The target is a DUF1033 family protein from an unclassified Enterococcus.

Target sequence, possibly a single domain: MMYQVIEMYGDNEPWWFFEGWKDDIIDSHQFNNLADALLFYNRKLLELKSTHEIHKEHVGYLNAFWDHDDDRWCEECEDFLQQYFGLLLLKDGQVINLISNDNAPGLIANSKKYRCCKINYENNAQ

Starting nanobody binder, numbered sequentially along the chain: QVQLVESGGGLVQVGGSLRLSCVVSGSISEYSKSGWYRQAPGKRREMVADISGSGRTEYAGSVKGRFTISRDNAKKTSYLQMNNVKPEDTGVYYCRLVQSQIYWGQGTQVTVSS

Modelled complex:
Amino acid sequence: MMYQVIEMYGDNEPWWFFEGWKDDIIDSHQFNNLADALLFYNRKLLELKSTHEIHKEHVGYLNAFWDHDDDRWCEECEDFLQQYFGLLLLKDGQVINLISNDNAPGLIANSKKYRCCKINYENNAQ
Amino acid sequence: QVQLVESGGGLVQVGGSLRLSCVVSGSISEYSKSGWYRQAPGKRREMVADISGSGRTEYAGSVKGRFTISRDNAKKTSYLQMNNVKPEDTGVYYCRLVQSQIYWGQGTQVTVSS
């Protein structure tokens, strides 16, 4: 059994798992058992809740944290994208299986890189 | 108690080159994202370049092909090589580090003169 507590930062909340989502990992810790992973996860959860304005949780130990003034310009979107910190707990590289309505958990959910834009894949010079 | 210190700013002629450095004091994660931002008077701070712990880079369209970001994790330093500078590159340049939280340097002025 391999448990990972992963922190992320980028354009997307952690529950989308768009292609290339691992490029947004900013910290990762591995544990041999759930109890140790949960201790670390809960400590990080409290830390992130205390340092960010907004927190949203999805089933399966998936969390997003953000601040209104933390955005970036997206040239493809011609708009500013909200930036998100993420905290996740994975078992053997997968979301711990809890009931989910419309968001199927997994390594890759779809081919989009951005939540809010359809990008022109032929426009790679940007 | 992570601190970022930029250096290398100053006056540069249009078409010239300048190299900015950012030294991190304190602990740095191998997964951290390092980046450079800039702010011109009266404008919002904007991303110039970003580099992940794995070495993947991203650039603003206005600097792509002219600027290069790199990092040396052993020296806890990131670099922004600015080539073929233009007047619109004038501003205060800030390094940024993202790991458990976002850290900013104090900024270094870059002024492009004709």

Every structure and binding effect described here is computed rather than measured.

Could you tell me whether p.Ser32Asp in CDR1 with p.Gln99Val in CDR3 makes the binder stronger or weaker? Much weaker, by prediction, so the starting sequence remains the working design. Both original residues only graze target Ile26, with Gln99 also brushing target Phe85. The variant cannot be placed reliably on the target, and such light contacts do not explain why.

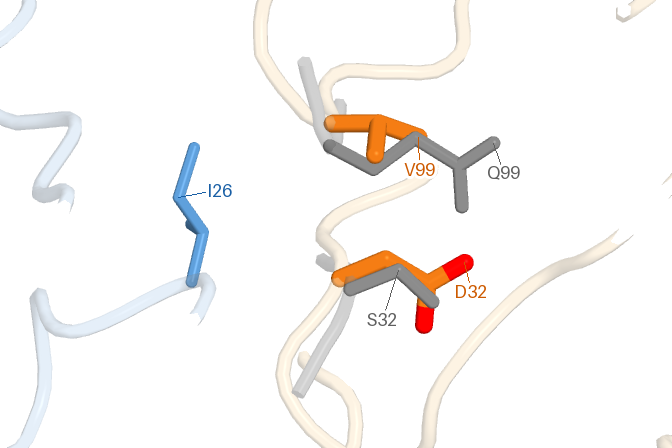
Close-up of p.Ser32Asp and p.Gln99Val with target Ile26, showing old side chains in gray, new ones in orange and the target in blue. Only one of the repeated predictions is pictured each time, with dashes for its possible hydrogen bonds; a bond that most other predictions lack is treated as absent in the text.

What would you expect from p.Ile102Phe in CDR3? Expect roughly unchanged binding, so Ile102 stays. Isoleucine lies against target Tyr9 and Phe85, two aromatic strand residues. Phenylalanine keeps both contacts and reaches target Asp70, but the extra bulk apparently adds little.

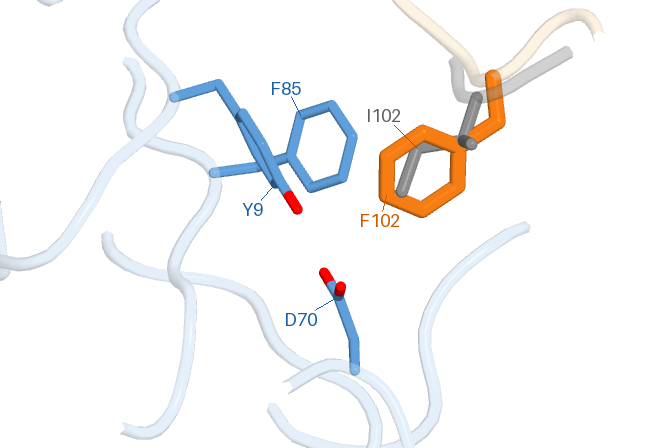
p.Ile102Phe with target Tyr9, Asp70 and Phe85.

Is p.Ser52Arg in CDR2 with p.Arg96Leu in CDR3 expected to enhance or reduce affinity? Neither, by prediction, and the pair is set aside. Ser52 hardly meets target Asp23, whereas arginine packs against it, hydrogen-bonds to its backbone and forms a salt bridge with target Asp24. However, Leu96 loses the hydrogen bond to target Tyr9, and binder Lys33 trades target Asp24 and Ile26 for Tyr9. Gains and losses may cancel.

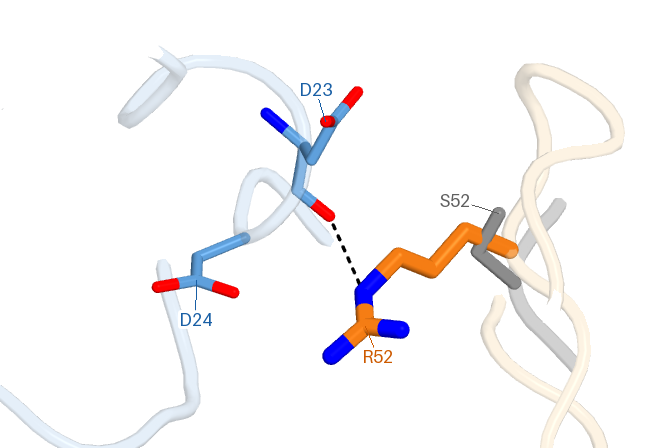
p.Ser52Arg with target Asp23 and Asp24.

What does p.Tyr31Phe in CDR1 do to affinity? It raises predicted affinity, and Phe31 enters the working design. Without the hydroxyl, the ring still rests on target Ile25, Ile26 and Asp27 but leaves Ser28. Binder Arg96 gains a salt bridge to target Asp70, while binder Lys33 loses its bridge to target Asp24. A plain ring may suit the neighboring isoleucines better.

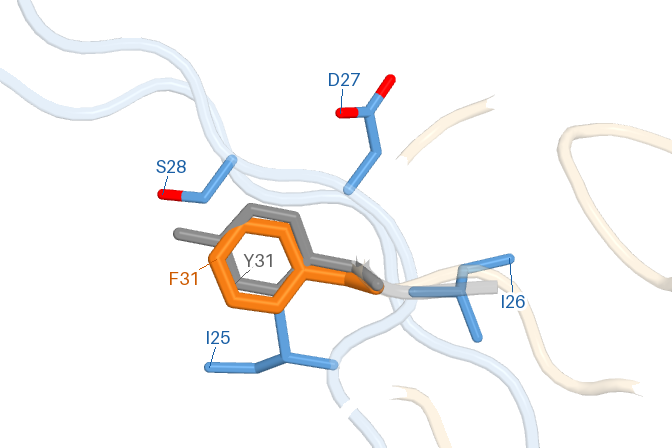
p.Tyr31Phe with target Ile25, Ile26, Asp27 and Ser28.

What is the net effect of p.Val98Ile with p.Ile102Val, both in CDR3? A predicted loss in binding, so neither is kept. Ile98 covers target Tyr9 and Phe85 as valine does, but the shorter Val102 retains only Phe85. The bridge from binder Arg96 to target Asp70 also disappears. Shifting a methyl group between these positions seems to loosen the fit.

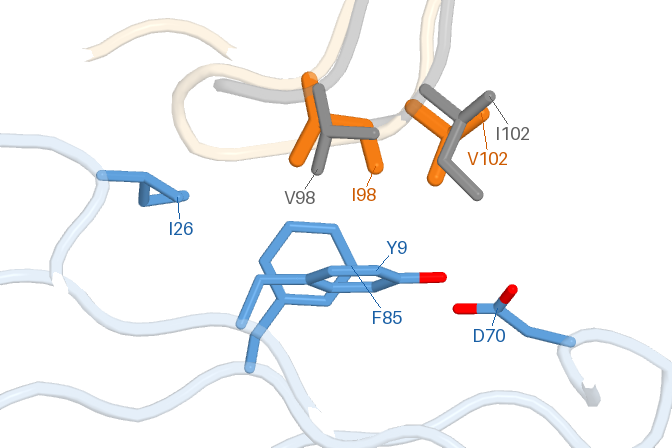
p.Val98Ile and p.Ile102Val with target Tyr9, Ile26, Asp70 and Phe85.

Would p.Phe31His with p.Val98Ala make a stronger or weaker binder? A far weaker one in the model, and both are dropped. No dependable binding pose emerges. Histidine makes the ring beside target Ile25 and Ile26 more polar, and alanine offers less surface to target Tyr9 and Phe85. Either change could be responsible.

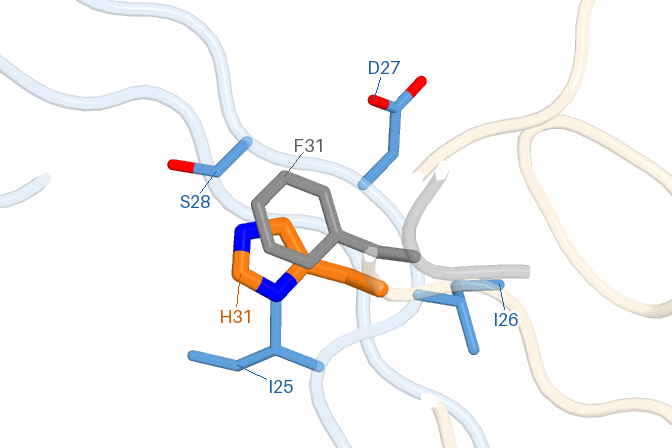
p.Phe31His with target Ile25, Ile26, Asp27 and Ser28.

What would you expect if p.Ser29Ile in CDR1 and p.Ile102Pro were applied together? Expect much weaker binding, which leaves the working design as it is. Ser29 hydrogen-bonds to target Asp27 and the backbone of Ile26, but isoleucine has no hydroxyl to offer. Proline may distort CDR3 beside target Tyr9 and Phe85. The model finds no convincing pose, so the two effects cannot be separated.

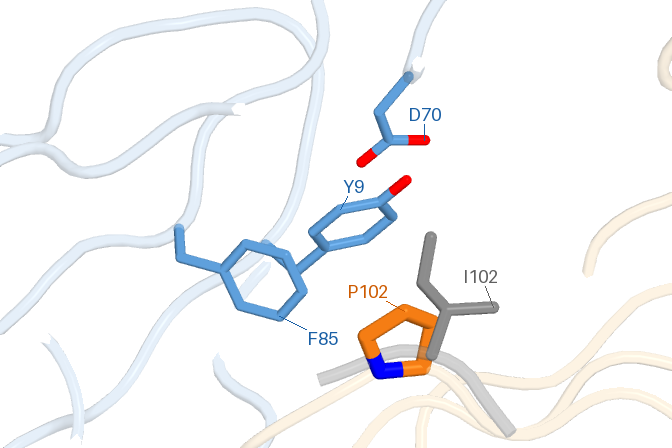
p.Ile102Pro with target Tyr9, Asp70 and Phe85.

Should p.Ser32Ala with p.Ser54Thr in CDR2 enhance or reduce affinity? The pair is expected to enhance it, and both are carried forward. Ala32 skims target Ile26 just as serine does. Ser54 has no lasting contact, whereas Thr54 hydrogen-bonds to Asp23 in a target helix. That bond may contribute, although this step changes two residues and also loses the bridge from binder Arg96 to target Asp70.

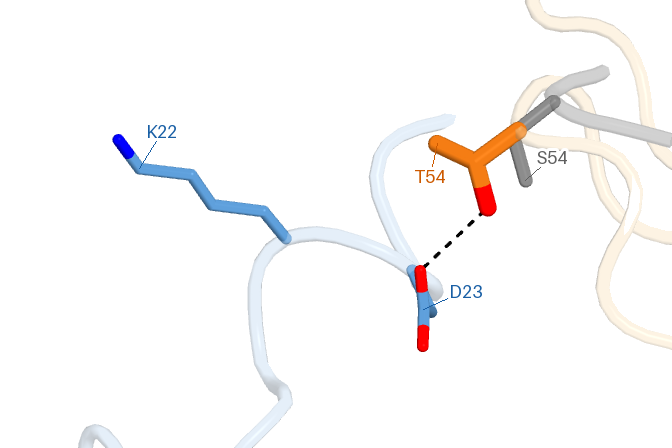
p.Ser54Thr with target Lys22 and Asp23.

What do p.Arg56Lys in CDR2 and p.Gln101Arg in CDR3 do to affinity? They raise it in the prediction and join the working design. Lys56 forms a salt bridge with target Asp23, where arginine only packs. Gln101 merely brushes target Phe85, while the longer Arg101 rests on target Thr51. Binder Ser100 gains a backbone hydrogen bond to target His52. Together these seem to outweigh binder Phe31 leaving target Ile25 and binder Ile102 easing off target Phe85.

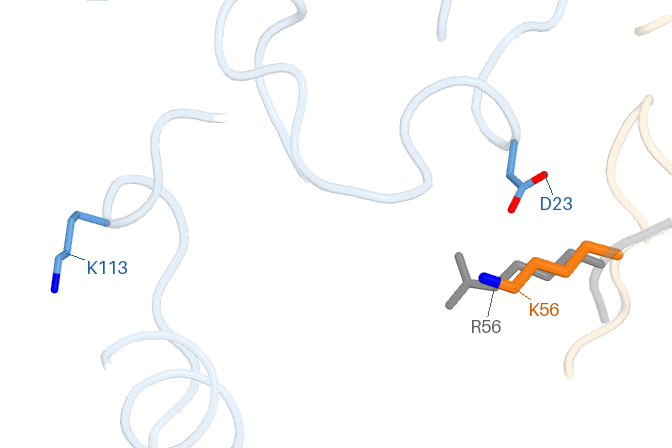
p.Arg56Lys with target Asp23 and Lys113.

What is the net effect of p.Phe31Tyr with p.Arg101Glu? A net loss in computed binding, so Phe31 and Arg101 stay. Tyrosine adds contacts with target Ile25 and Ser28, and binder Ile102 regains target Phe85. However, the negatively charged Glu101 leaves target Thr51, and the bond from binder Ser100 to target His52 breaks. Both substitutions remove residues introduced with earlier gains, so both may cost something.

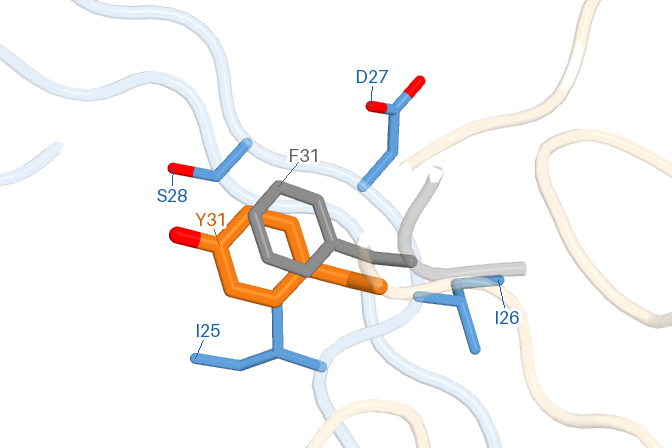
p.Phe31Tyr with target Ile25, Ile26, Asp27 and Ser28.

Could you say how p.Phe31Trp with p.Val98Met changes binding strength? It is predicted to fall sharply, and neither is retained. Trp31 spreads from target Ile25 to Ser28, and Met98 adds target Ile26 to its contacts. Yet hydrogen bonds vanish from binder Ser29 to the target Ile26 backbone and from binder Arg96 to target Tyr9. Binder Arg44, in the framework, also leaves target Phe80. The added bulk may push these partners apart.

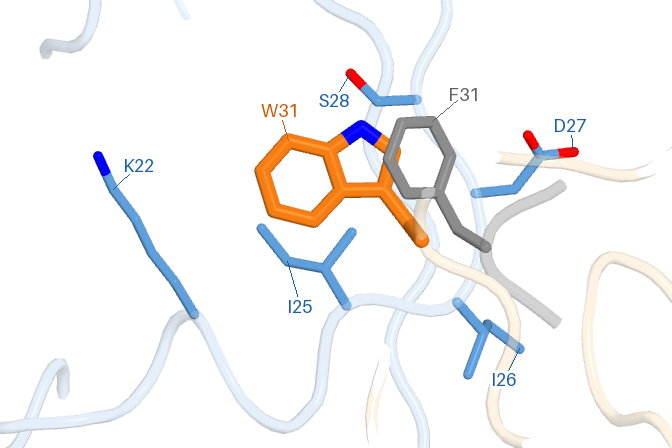
p.Phe31Trp with target Lys22, Ile25, Ile26, Asp27 and Ser28.

What would you expect from p.Ile28Val with p.Ser34Lys, both in CDR1? Expect stronger binding, and both become part of the working design. Neither position contacts the target consistently, before or after. Binder Lys33 settles against target Tyr9, while binder Phe31 leaves target Asp27. Direct contacts do not explain the gain, which may come from the shape of the loop.

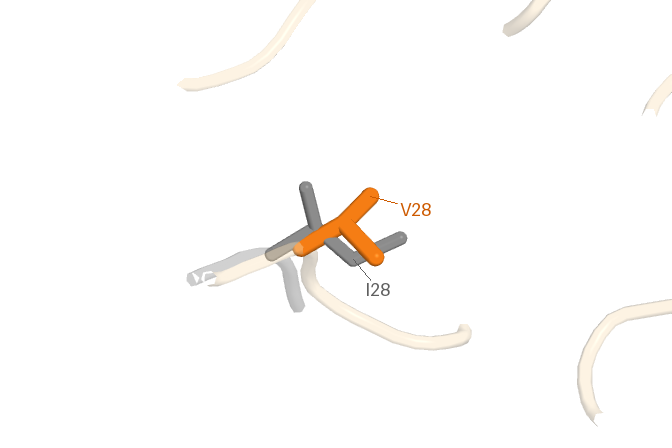
p.Ile28Val, with no target residue close enough to draw.

Is p.Phe31Tyr with p.Val98Ile expected to enhance or reduce affinity? It is expected to reduce it, so the pair is discarded. Tyr31 spans target Ile25 to Ser28, where phenylalanine now rests only on Ile26, and Ile98 keeps valine's partners. But binder Arg96 loses target Tyr9 and Asp70, and binder Lys33 loses target Tyr9. Wider packing apparently fails to compensate.

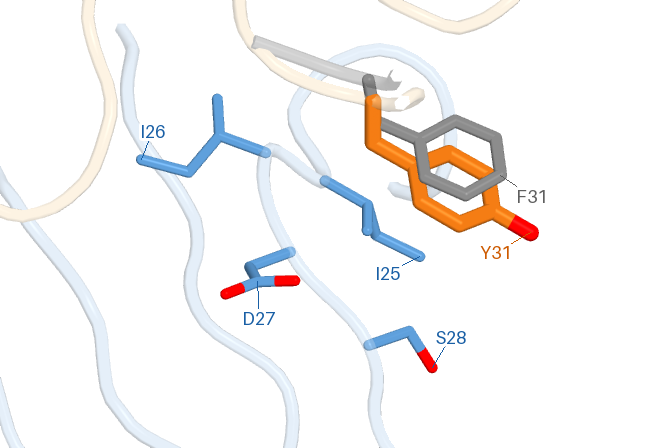
p.Phe31Tyr with target Ile25, Ile26, Asp27 and Ser28.

What does p.Phe31Ile with p.Val98Ile do to affinity? It leaves predicted affinity about the same, and the working design stands. Ile31 reaches target Ile25, Ile26 and Asp27, and binder Gln99 gains a hydrogen bond to target Asp27. Binder Lys33 and Arg96 lose target Tyr9, and binder Arg44 loses target Phe80. Since Ile98 is shared with the previous step, isoleucine appears to suit position 31 better than tyrosine here.

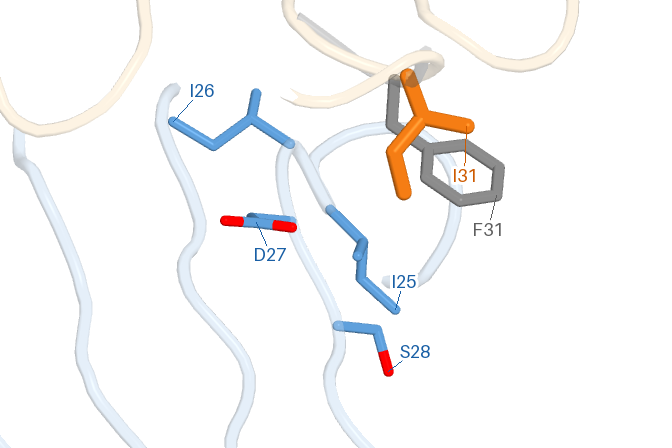
p.Phe31Ile with target Ile25, Ile26, Asp27 and Ser28.

What is the net effect of p.Phe31Ser with p.Ile102Val? Essentially none is predicted, and neither is adopted. Ser31 still meets target Ile26, and Val102, like isoleucine, only skirts target Tyr9, Asp70 and Phe85. At this stage neither position seems to need a large hydrophobic side chain.

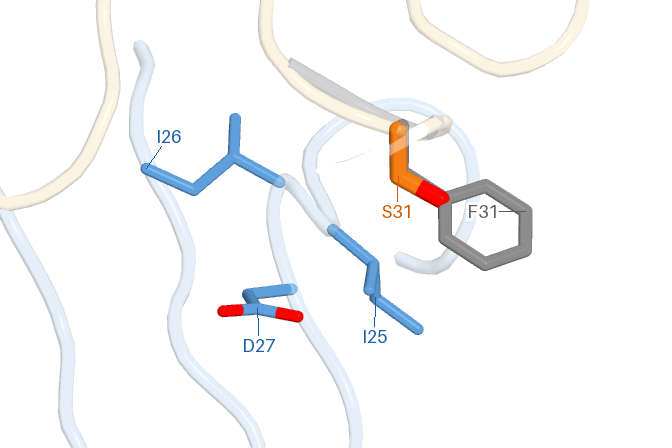
p.Phe31Ser with target Ile25, Ile26 and Asp27.

Would p.Val98Thr with p.Ser100Pro in CDR3 leave the binder stronger or weaker? Far weaker, by prediction, so Val98 and Ser100 remain. Thr98 still meets target Tyr9 and Phe85, but brings a polar group to those rings. Pro100 only packs against target Glu7, giving up serine's hydrogen bonds to target Glu7, Lys44 and His52. Binder Ser29 and Arg101 also lose target Asp27 and Thr51, respectively. The broken polar network is a plausible cause.

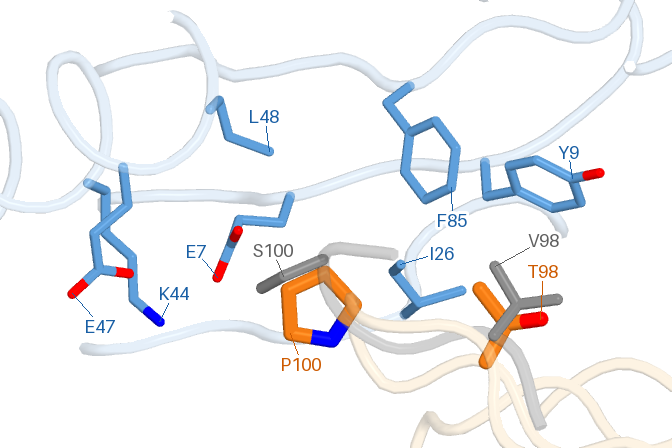
p.Val98Thr and p.Ser100Pro with target Glu7, Tyr9, Ile26, Lys44, Glu47, Leu48 and Phe85.

What would you expect from p.Ala32Lys with p.Ile102Trp? Expect much weaker binding, and both are left behind. Lys32 forms a new salt bridge with target Asp27, and Trp102 hydrogen-bonds to target Tyr9 while packing against Asp67, Asp70 and Phe85. However, binder Ser29 and Phe31 both lose target Ile26. The larger side chains may win their contacts by displacing CDR1.

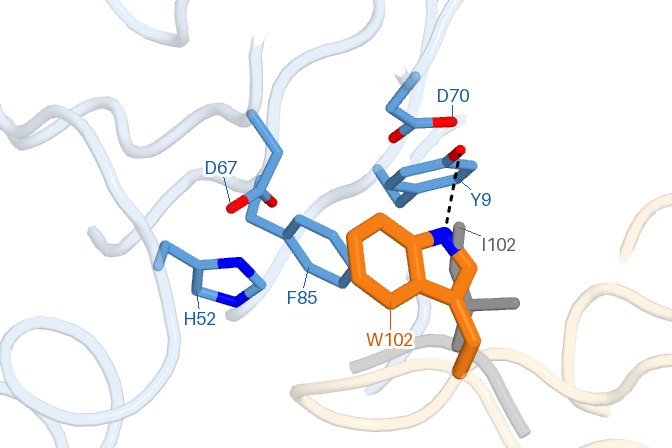
p.Ile102Trp with target Tyr9, His52, Asp67, Asp70 and Phe85.

Should p.Ser52Gly with p.Ser100Thr enhance or reduce affinity? It is expected to do neither, so the working design is unchanged. Gly52 gives up only a faint contact with target Asp23. Thr100 preserves serine's hydrogen bonds and adds packing against target Glu47 and Leu48, while binder Arg44 leaves target Phe80. Either hydroxyl-bearing residue seems to serve at position 100.

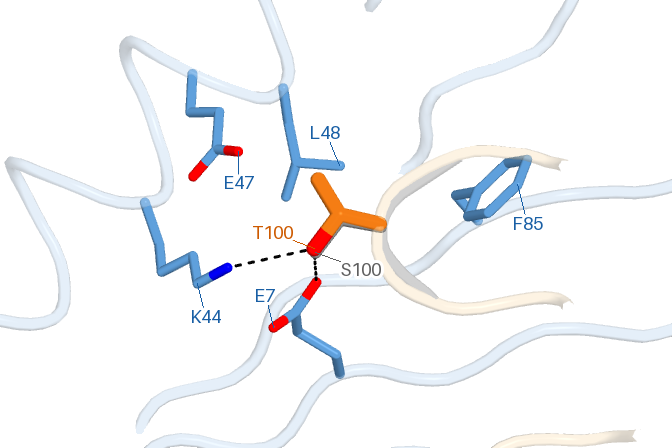
p.Ser100Thr with target Glu7, Lys44, Glu47, Leu48 and Phe85.

The best design overall carries p.Ile28Val, p.Tyr31Phe, p.Ser32Ala, p.Ser34Lys, p.Ser54Thr, p.Arg56Lys and p.Gln101Arg. It has a confidently modelled interface and is predicted to bind far better than the starting nanobody.

Final sequence: QVQLVESGGGLVQVGGSLRLSCVVSGSVSEFAKKGWYRQAPGKRREMVADISGTGKTEYAGSVKGRFTISRDNAKKTSYLQMNNVKPEDTGVYYCRLVQSRIYWGQGTQVTVSS

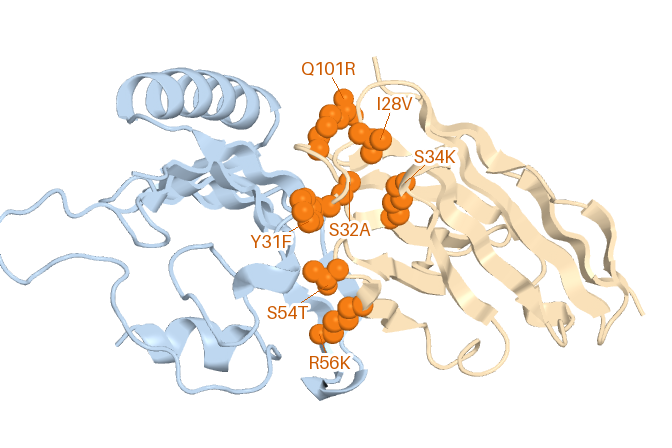
The final complex, with the target pale blue, the binder pale orange and side chains that differ from the start as orange spheres.

The predictions favor a compact hydrophobic residue, valine, at binder position 98 against target Tyr9 and Phe85, with polar contacts around it. Binder Arg96 engages target Tyr9 and Asp70, and a small hydroxyl-bearing residue at 100 bonds to target Glu7, Lys44 and, through its backbone, His52. Binder Arg101 rests on target Thr51. In CDR1, Ser29 holds target Ile26 and Asp27, Lys33 lies against target Tyr9, and position 31 prefers phenylalanine to tyrosine, though isoleucine and serine are tolerated in pairs. Binder Thr54 bonds to target Asp23, and framework Arg44 meets target Asp71 and Phe80.

The predictions disfavor variants with proline at binder positions 100 or 102, tryptophan at 31 or 102, a charge at 32, or alanine, threonine or methionine at 98. Each is seen only alongside another substitution, so individual blame is uncertain. Above all, they favor preserving the hydrogen bonds of binder residues 29 and 100 over adding bulk for extra contacts.